# Learning binder design against an ATP-binding protein from Chlorobiaceae

Target: MTCSLSEITISADLEKLYLLNGFIVHYAEASGCDMTGINRVLLAVEEAFVNICRYAYPGHKGEVTVSCCLENGSLVVVFADKGIPFNMLSVPDPDISIGMDERSPGGLGIHFIRKLTSSVLYSRENGSNVLTLKFSCIRTTE

Starting minibinder: DLEKLSPPRRHAILSEYARQIAYLLLIIKLGGELSPKEQEMEDSLKELKKNNPEFAALYEAAKSVVDDL

All structures and binding effects described here come from computation, not from measurement.

## Mutant 1: p.Ala12Ile

Binder Ala12, in the first helix, grazes target Leu14 and Leu17. Does p.Ala12Ile tighten or loosen the modelled complex?

Prediction: It loosens it greatly, so the starting design remains the best design so far. No reliable pose emerges; branched isoleucine may be too bulky here.

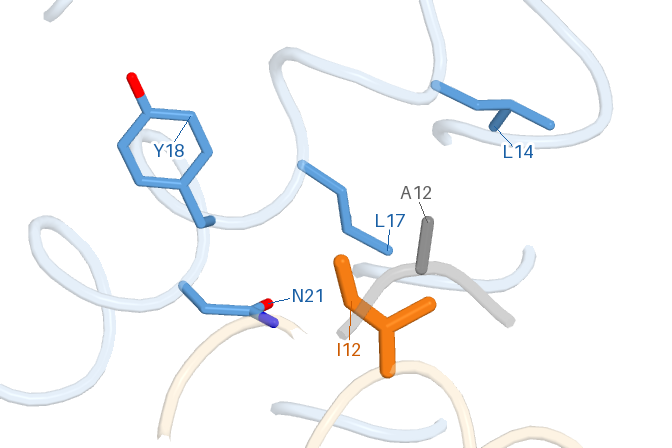
p.Ala12Ile near target Leu14 and Leu17, with the old side chain gray, the new one orange and target residues blue. Only one of the repeated predictions is pictured each time, with dashes for its possible hydrogen bonds; some don't hold up in repeat predictions, and the text doesn't count them.

## Mutant 2: p.Tyr23Val + p.Leu26Trp + p.Val65Ser

Binder Tyr23 rests on target Leu108, Leu26 on target Phe112, and third-helix Val65 on target Asn39, Arg40 and Leu43. Is the mutant expected to bind better?

Prediction: No, far worse, with no dependable placement. Hydrophobic contacts on separate helices change together, so blame cannot be assigned.

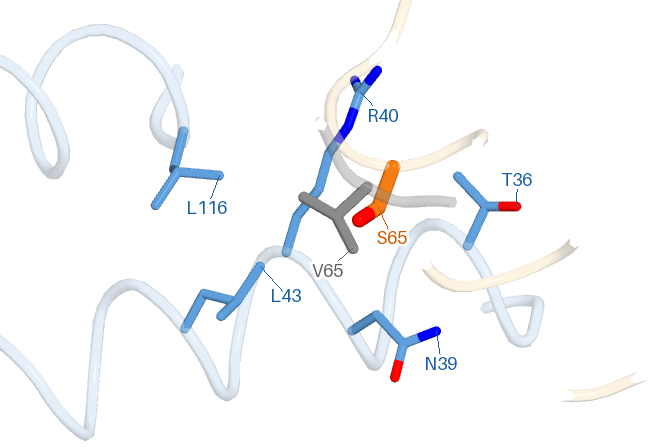
p.Val65Ser near target Asn39, Arg40 and Leu43.

## Mutant 3: p.Pro8Ser + p.Ser15Lys + p.Met41Gly

Binder Pro8 lies against target Tyr18, Ser15 brushes target Leu17, Asn21 and Glu46, and Met41 has no lasting target contact. Could you check whether these mutations give the target a stronger predicted partner?

Prediction: No, a much weaker one, whose position is uncertain. Lysine might crowd the interface, or glycine destabilize the second helix.

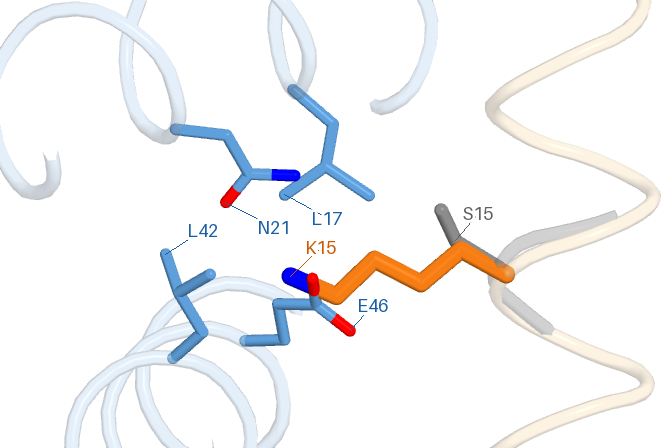
p.Ser15Lys, laid onto the earlier pose, near target Leu17, Asn21 and Glu46.

## Mutant 4: p.Arg19Glu + p.Leu30Met + p.Ser35Arg

Binder Arg19 forms a salt bridge with target Glu46, while Leu30 and loop residue Ser35 have no regular partners. Do these mutations strengthen computed binding?

Prediction: No, it gets much weaker. The binder shifts, Met30 meets target Ile96, and Arg35 skims target Gly99 and Asp101. Glu19 sits near target Glu46 and Glu47, making charge repulsion a likely contributor.

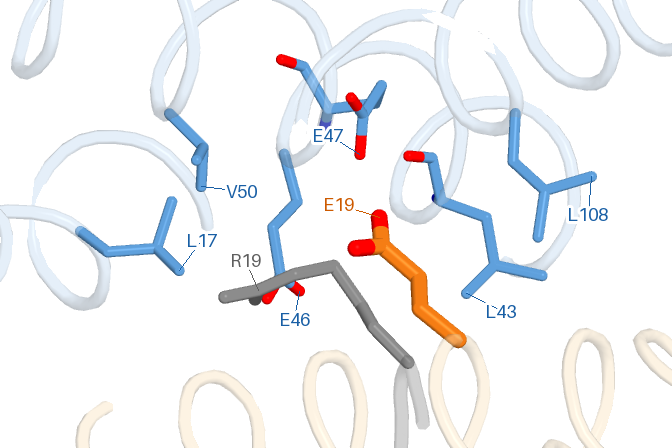
p.Arg19Glu near target Glu46 and Glu47.

## Mutant 5: p.Arg9Trp + p.Glu38Ala + p.Val65Thr

Binder Arg9 and Glu38 form salt bridges with target Glu15 and Arg103, respectively; Val65 touches target Asn39, Arg40 and Leu43. Does the modelled complex tighten or loosen?

Prediction: Neither; it is about the same, and the starting design stays. Trp9 covers target Leu14 and Glu15, Ala38 loses contact, and valine-shaped Thr65 retains target Arg40 and Leu43. New packing may offset the lost bridges.

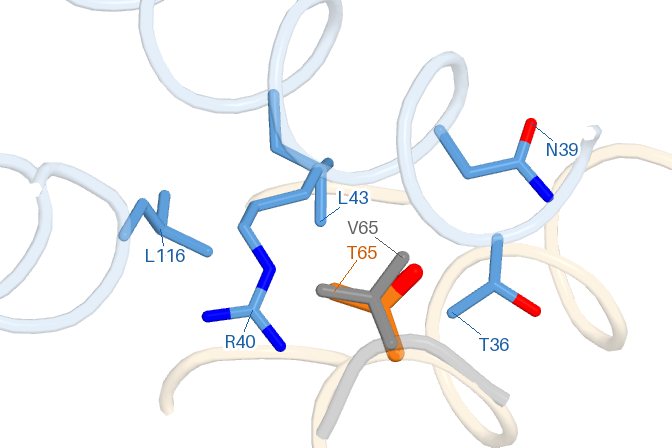
p.Val65Thr near target Arg40 and Leu43.

## Mutant 6: p.Ile13Val + p.Ser15Thr + p.Tyr23Asp

Binder Ile13 has no consistent target contact, Ser15 brushes target Leu17, Asn21 and Glu46, and Tyr23 leans on target Leu108. Is better binding predicted?

Prediction: No, far worse, without a trustworthy pose. Replacing a ring with a charge beside hydrophobic target Leu108 is one plausible cause.

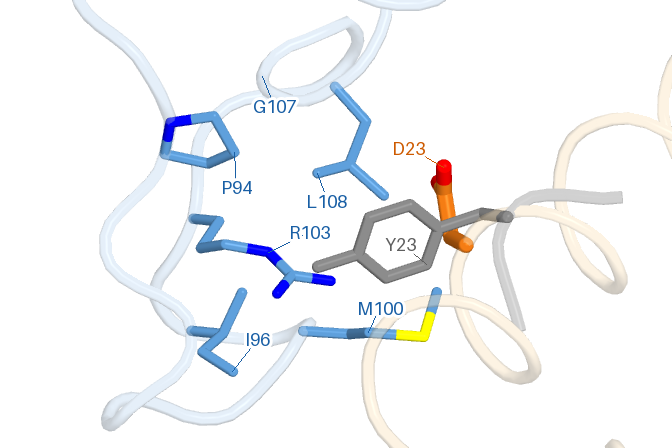
p.Tyr23Asp near target Arg103 and Leu108.

## Mutant 7: p.Ala12Gly

Binder Ala12 lightly touches target Leu14 and Leu17. Does p.Ala12Gly give the target a stronger predicted partner?

Prediction: No, a weaker one. The binder moves, and Gly12's backbone hydrogen-bonds to target Asn21, but binder His11 loses its own bond there and Pro8 leaves target Tyr18. Alanine probably suits this spot by being both small and helix-stabilizing.

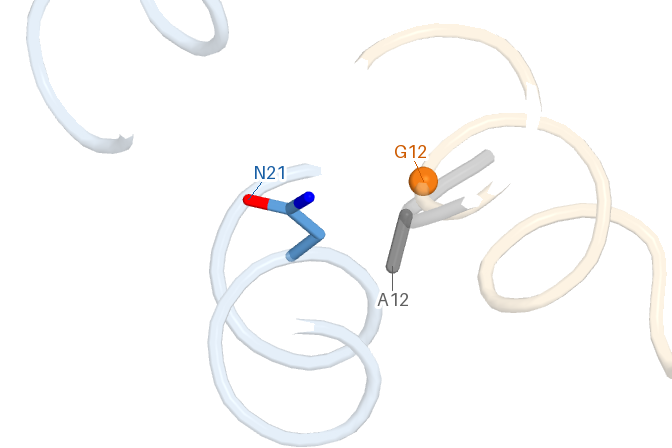
p.Ala12Gly near target Asn21, with the old binder laid onto the new pose.

## Mutant 8: p.Ser15Gln

Binder Ser15 sits at the fringe of target Leu17, Asn21 and Glu46. Does p.Ser15Gln strengthen computed binding?

Prediction: No, it gets weaker. Gln15 only skims target Asn21 and Glu46, and binder His11 loses its hydrogen bond to that asparagine. A longer side chain seems to disturb its neighbours.

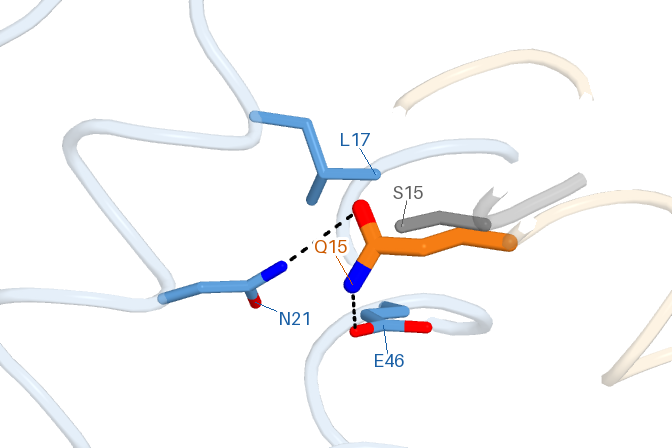
p.Ser15Gln near target Leu17, Asn21 and Glu46.

## Mutant 9: p.Glu33Lys

Binder Glu33, in the loop after the first helix, has no persistent target contact. Does p.Glu33Lys tighten or loosen the modelled complex?

Prediction: It tightens it, and this becomes the best design so far, the basis for what follows. Lys33 also lacks a steady partner, so contacts do not explain the gain. Longer-range attraction to acidic target residues is a possibility.

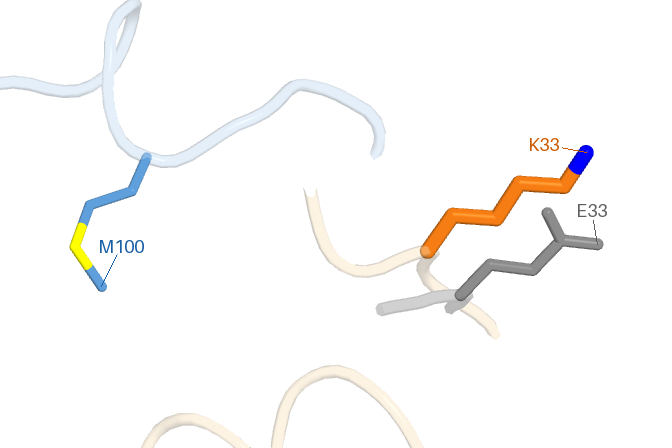
p.Glu33Lys with target Met100.

## Mutant 10: p.Ser15Pro + p.Ile27Leu + p.Leu30Phe

Binder Ser15 grazes target Leu17 and Glu46, Ile27 grazes target Ile96 and Arg103, and Leu30 now rests on that isoleucine. Should the mutant bind better in the model?

Prediction: No, far worse, and it cannot be placed reliably. Proline disrupts helical backbone hydrogen bonding, making it a suspect, though not an isolated one.

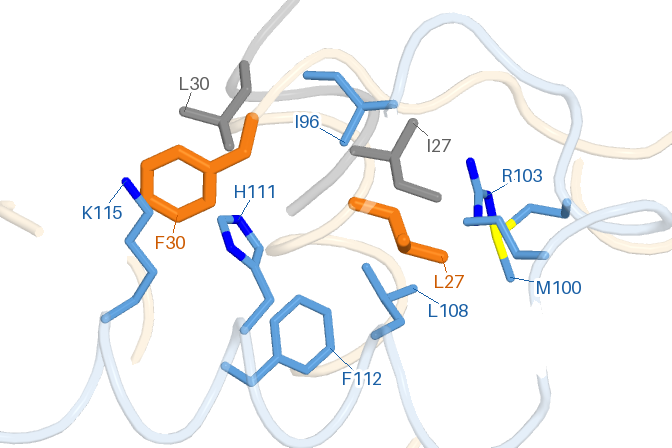
p.Ile27Leu + p.Leu30Phe near target Ile96 and Arg103.

## Mutant 11: p.Leu26Tyr + p.Glu42Leu + p.Asp68Glu

Binder Leu26 contacts target Phe112, Glu42 has no fixed partner, and Asp68 contacts target Thr36. Is the mutant a stronger predicted partner?

Prediction: No, a weaker one. In a shifted pose, Tyr26 meets target Leu108, Leu42 stays unengaged, and Glu68 gains a salt bridge to target Arg40 and a backbone hydrogen bond to target Lys115. Binder Val65 leaves target Asn39 and Leu43, perhaps outweighing those gains.

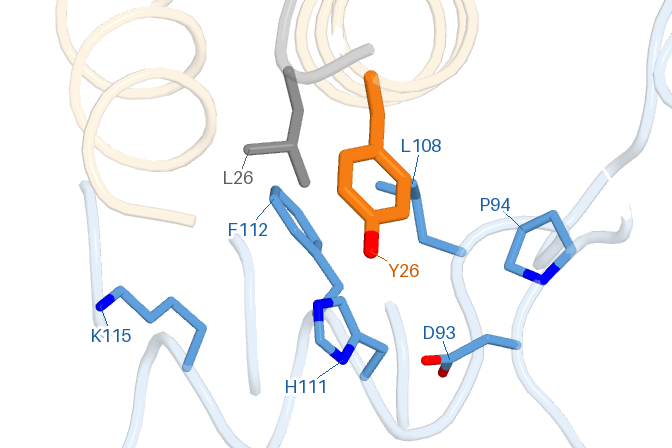
p.Leu26Tyr near target Leu108 and Phe112.

## Mutant 12: p.Ala22Arg + p.Tyr23Lys + p.Leu69Met

Binder Ala22 nestles against target Phe112, Tyr23 touches target Leu108 and hydrogen-bonds to target Arg103, and terminal Leu69 touches target Lys115. Do these mutations strengthen computed binding?

Prediction: No, it gets much weaker, leaving no convincing pose. Long, charged side chains probably suit the target's Leu108 and Phe112 patch poorly.

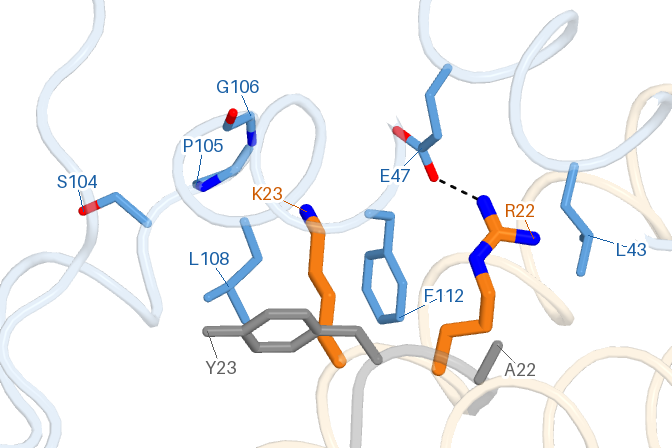
p.Ala22Arg + p.Tyr23Lys near target Leu108 and Phe112.

## Mutant 13: p.Ser15Thr + p.Arg19Glu + p.Leu69Val

Binder Ser15 skims target Leu17 and Glu46, Arg19 now bridges to target Glu46 and Glu47, and Leu69 meets target Lys115. Does the modelled complex tighten or loosen?

Prediction: It loosens greatly, and the arrangement becomes uncertain. Repulsion at position 19 is again plausible, although Thr15 also appeared in an earlier setback.

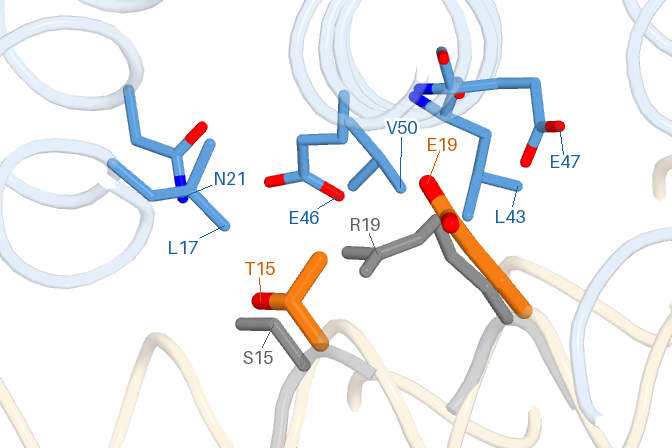
p.Ser15Thr + p.Arg19Glu near target Leu17, Glu46 and Glu47.

## Mutant 14: p.Leu26Tyr

Binder Leu26 sits against target Phe112. Is binding predicted to be better with p.Leu26Tyr alone?

Prediction: No, worse. Tyr26 spreads across target His111, Phe112 and Lys115, so a broader footprint does not guarantee improvement. The contacts leave this loss unexplained.

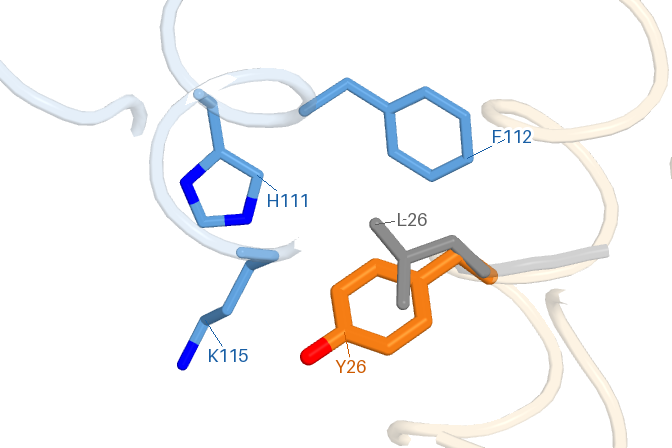
p.Leu26Tyr near target His111, Phe112 and Lys115.

## Mutant 15: p.Arg9Tyr + p.Arg19Gln + p.Leu26Phe

Binder Arg9 pairs with target Glu15, Arg19 with target Glu46 and Glu47, and Leu26 touches target Phe112. Could you check whether the model finds this mutant a stronger partner?

Prediction: No, a much weaker one. Tyr9 hardly reaches target Glu15, Gln19 touches target Glu46 and hydrogen-bonds to target Leu43's backbone, and Phe26 covers target His111, Phe112 and Lys115. These neutral contacts probably cannot replace the salt bridges.

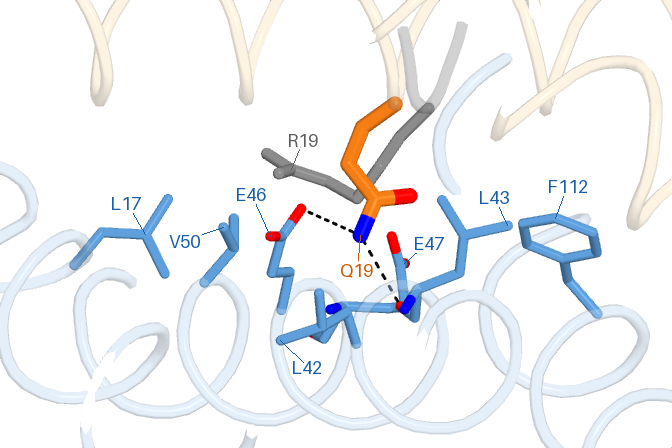
p.Arg19Gln near target Leu43, Glu46 and Glu47.

## Mutant 16: p.His11Phe

Binder His11 lies against target Tyr18 and hydrogen-bonds to target Asn21. Does p.His11Phe strengthen computed binding?

Prediction: No, it gets much weaker. The binder shifts, Phe11 settles among target Val25, Met35, Ile38 and Leu42, and binder Leu26 leaves target Phe112. A ring that cannot hydrogen-bond may prefer this greasier site, pulling the helix out of place.

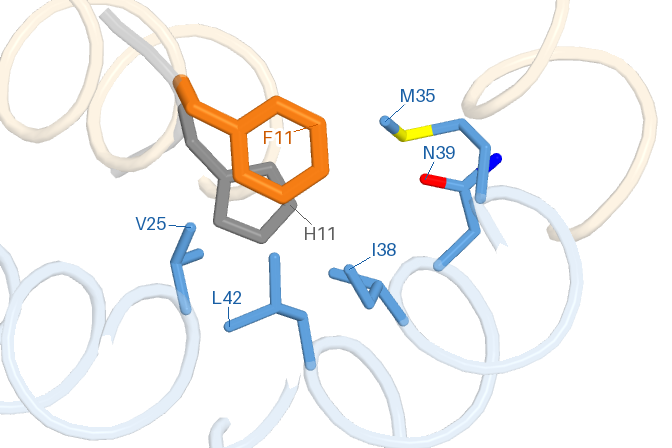
p.His11Phe near target Val25, Met35, Ile38 and Leu42, with the old binder laid onto the new pose.

## Mutant 17: p.Leu26Met

Binder Leu26 has target Phe112 as its partner. Does p.Leu26Met tighten or loosen the modelled complex?

Prediction: It loosens it. Met26 contacts target His111 instead, the binder moves, and its Val65 leaves target Asn39 and Leu43. Flexible methionine may hold the helix less firmly.

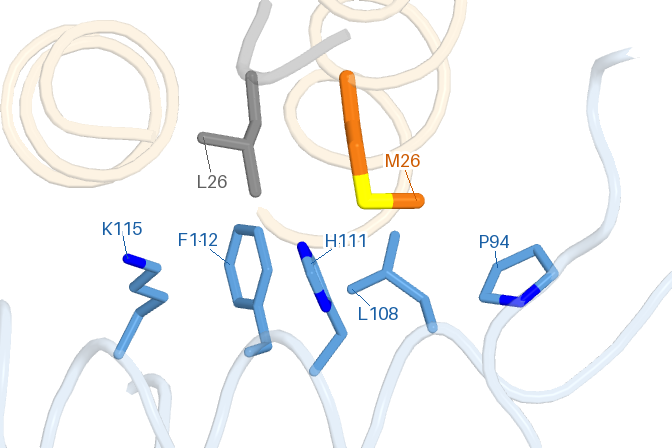
p.Leu26Met near target His111 and Phe112.

## Mutant 18: p.His11Tyr + p.Leu26Tyr + p.Gln39Lys

Binder His11 engages target Tyr18 and Asn21, Leu26 touches target Phe112, and second-helix Gln39 has no regular partner. Is the mutant expected to bind better?

Prediction: Yes, better; it becomes the best design so far, carrying these mutations forward with Lys33. Tyr11 contacts target Leu17, Tyr18 and Asn21, preserving the asparagine hydrogen bond. Tyr26 covers target His111, Phe112 and Lys115 and now hydrogen-bonds to the histidine, while Lys39 stays unengaged. Rings with polar tips may anchor both ends of the helix. Since Tyr26 alone fared worse, its companions apparently matter, but neither is isolated.

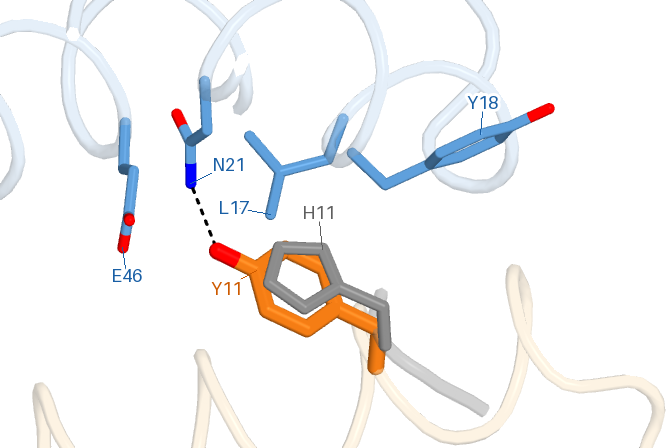
p.His11Tyr near target Leu17, Tyr18 and Asn21.

## Mutant 19: p.Leu30Lys

Binder Leu30, near the first helix's end, currently has no lasting target contact. Does p.Leu30Lys give the target a stronger predicted partner?

Prediction: No, a much weaker one. Lys30 reaches target Ile96, but the binder shifts and its Tyr11 leaves target Leu17 and Tyr18. Leucine may support the binder's own fold, though the contacts do not establish this.

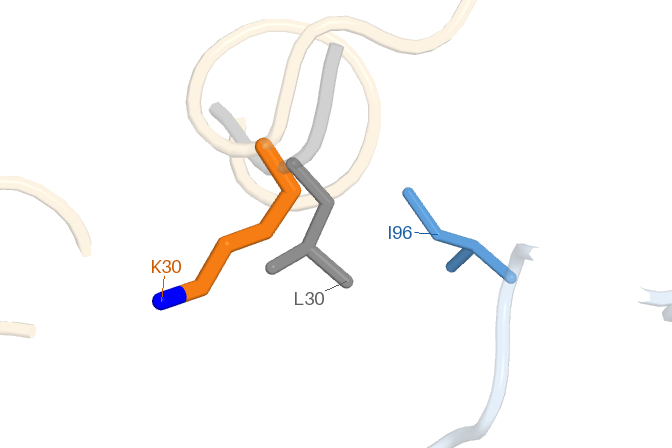
p.Leu30Lys near target Ile96, with the old binder laid onto the new pose.

## What this target wants

The overall best is mutant 18, carrying p.His11Tyr + p.Leu26Tyr + p.Glu33Lys + p.Gln39Lys. It is predicted to bind far better than the starting design, with a confidently modelled interface.

Final sequence: DLEKLSPPRRYAILSEYARQIAYLLYIIKLGGKLSPKEKEMEDSLKELKKNNPEFAALYEAAKSVVDDL

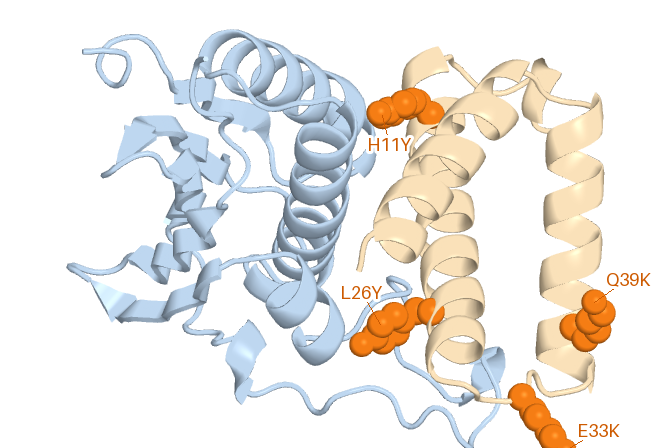
The final complex, with the target pale blue, the binder pale orange and side chains differing from the start as orange spheres.

The predictions favor an interface carried mainly by the binder's first helix. Position 11 suits a ring that can hydrogen-bond to target Asn21, positions 12 and 15 suit small alanine and serine, and position 19 appears to need a positive charge facing target Glu46 and Glu47. Binder Ala22 and Tyr23 supply a small side chain and a ring against target Phe112 and Leu108. Tyrosine at 26 is favored only alongside Tyr11 and Lys39; otherwise leucine does better.

Elsewhere, binder Val65 rests on target Asn39, Arg40 and Leu43, and Lys33 helps without steady contact. Salt bridges join binder Arg9, Lys37, Glu38 and Asp68 to target Glu15, Asp101, Arg103 and Arg40, respectively, although those from Arg9 and Glu38 appear replaceable.

The predictions disfavor phenylalanine at 11, glycine or bulk at 12, enlarging 15, methionine at 26 and lysine at 30. On evidence from combined mutations only, they also argue against removing the positive charge at 19 or introducing charges at 22 and 23.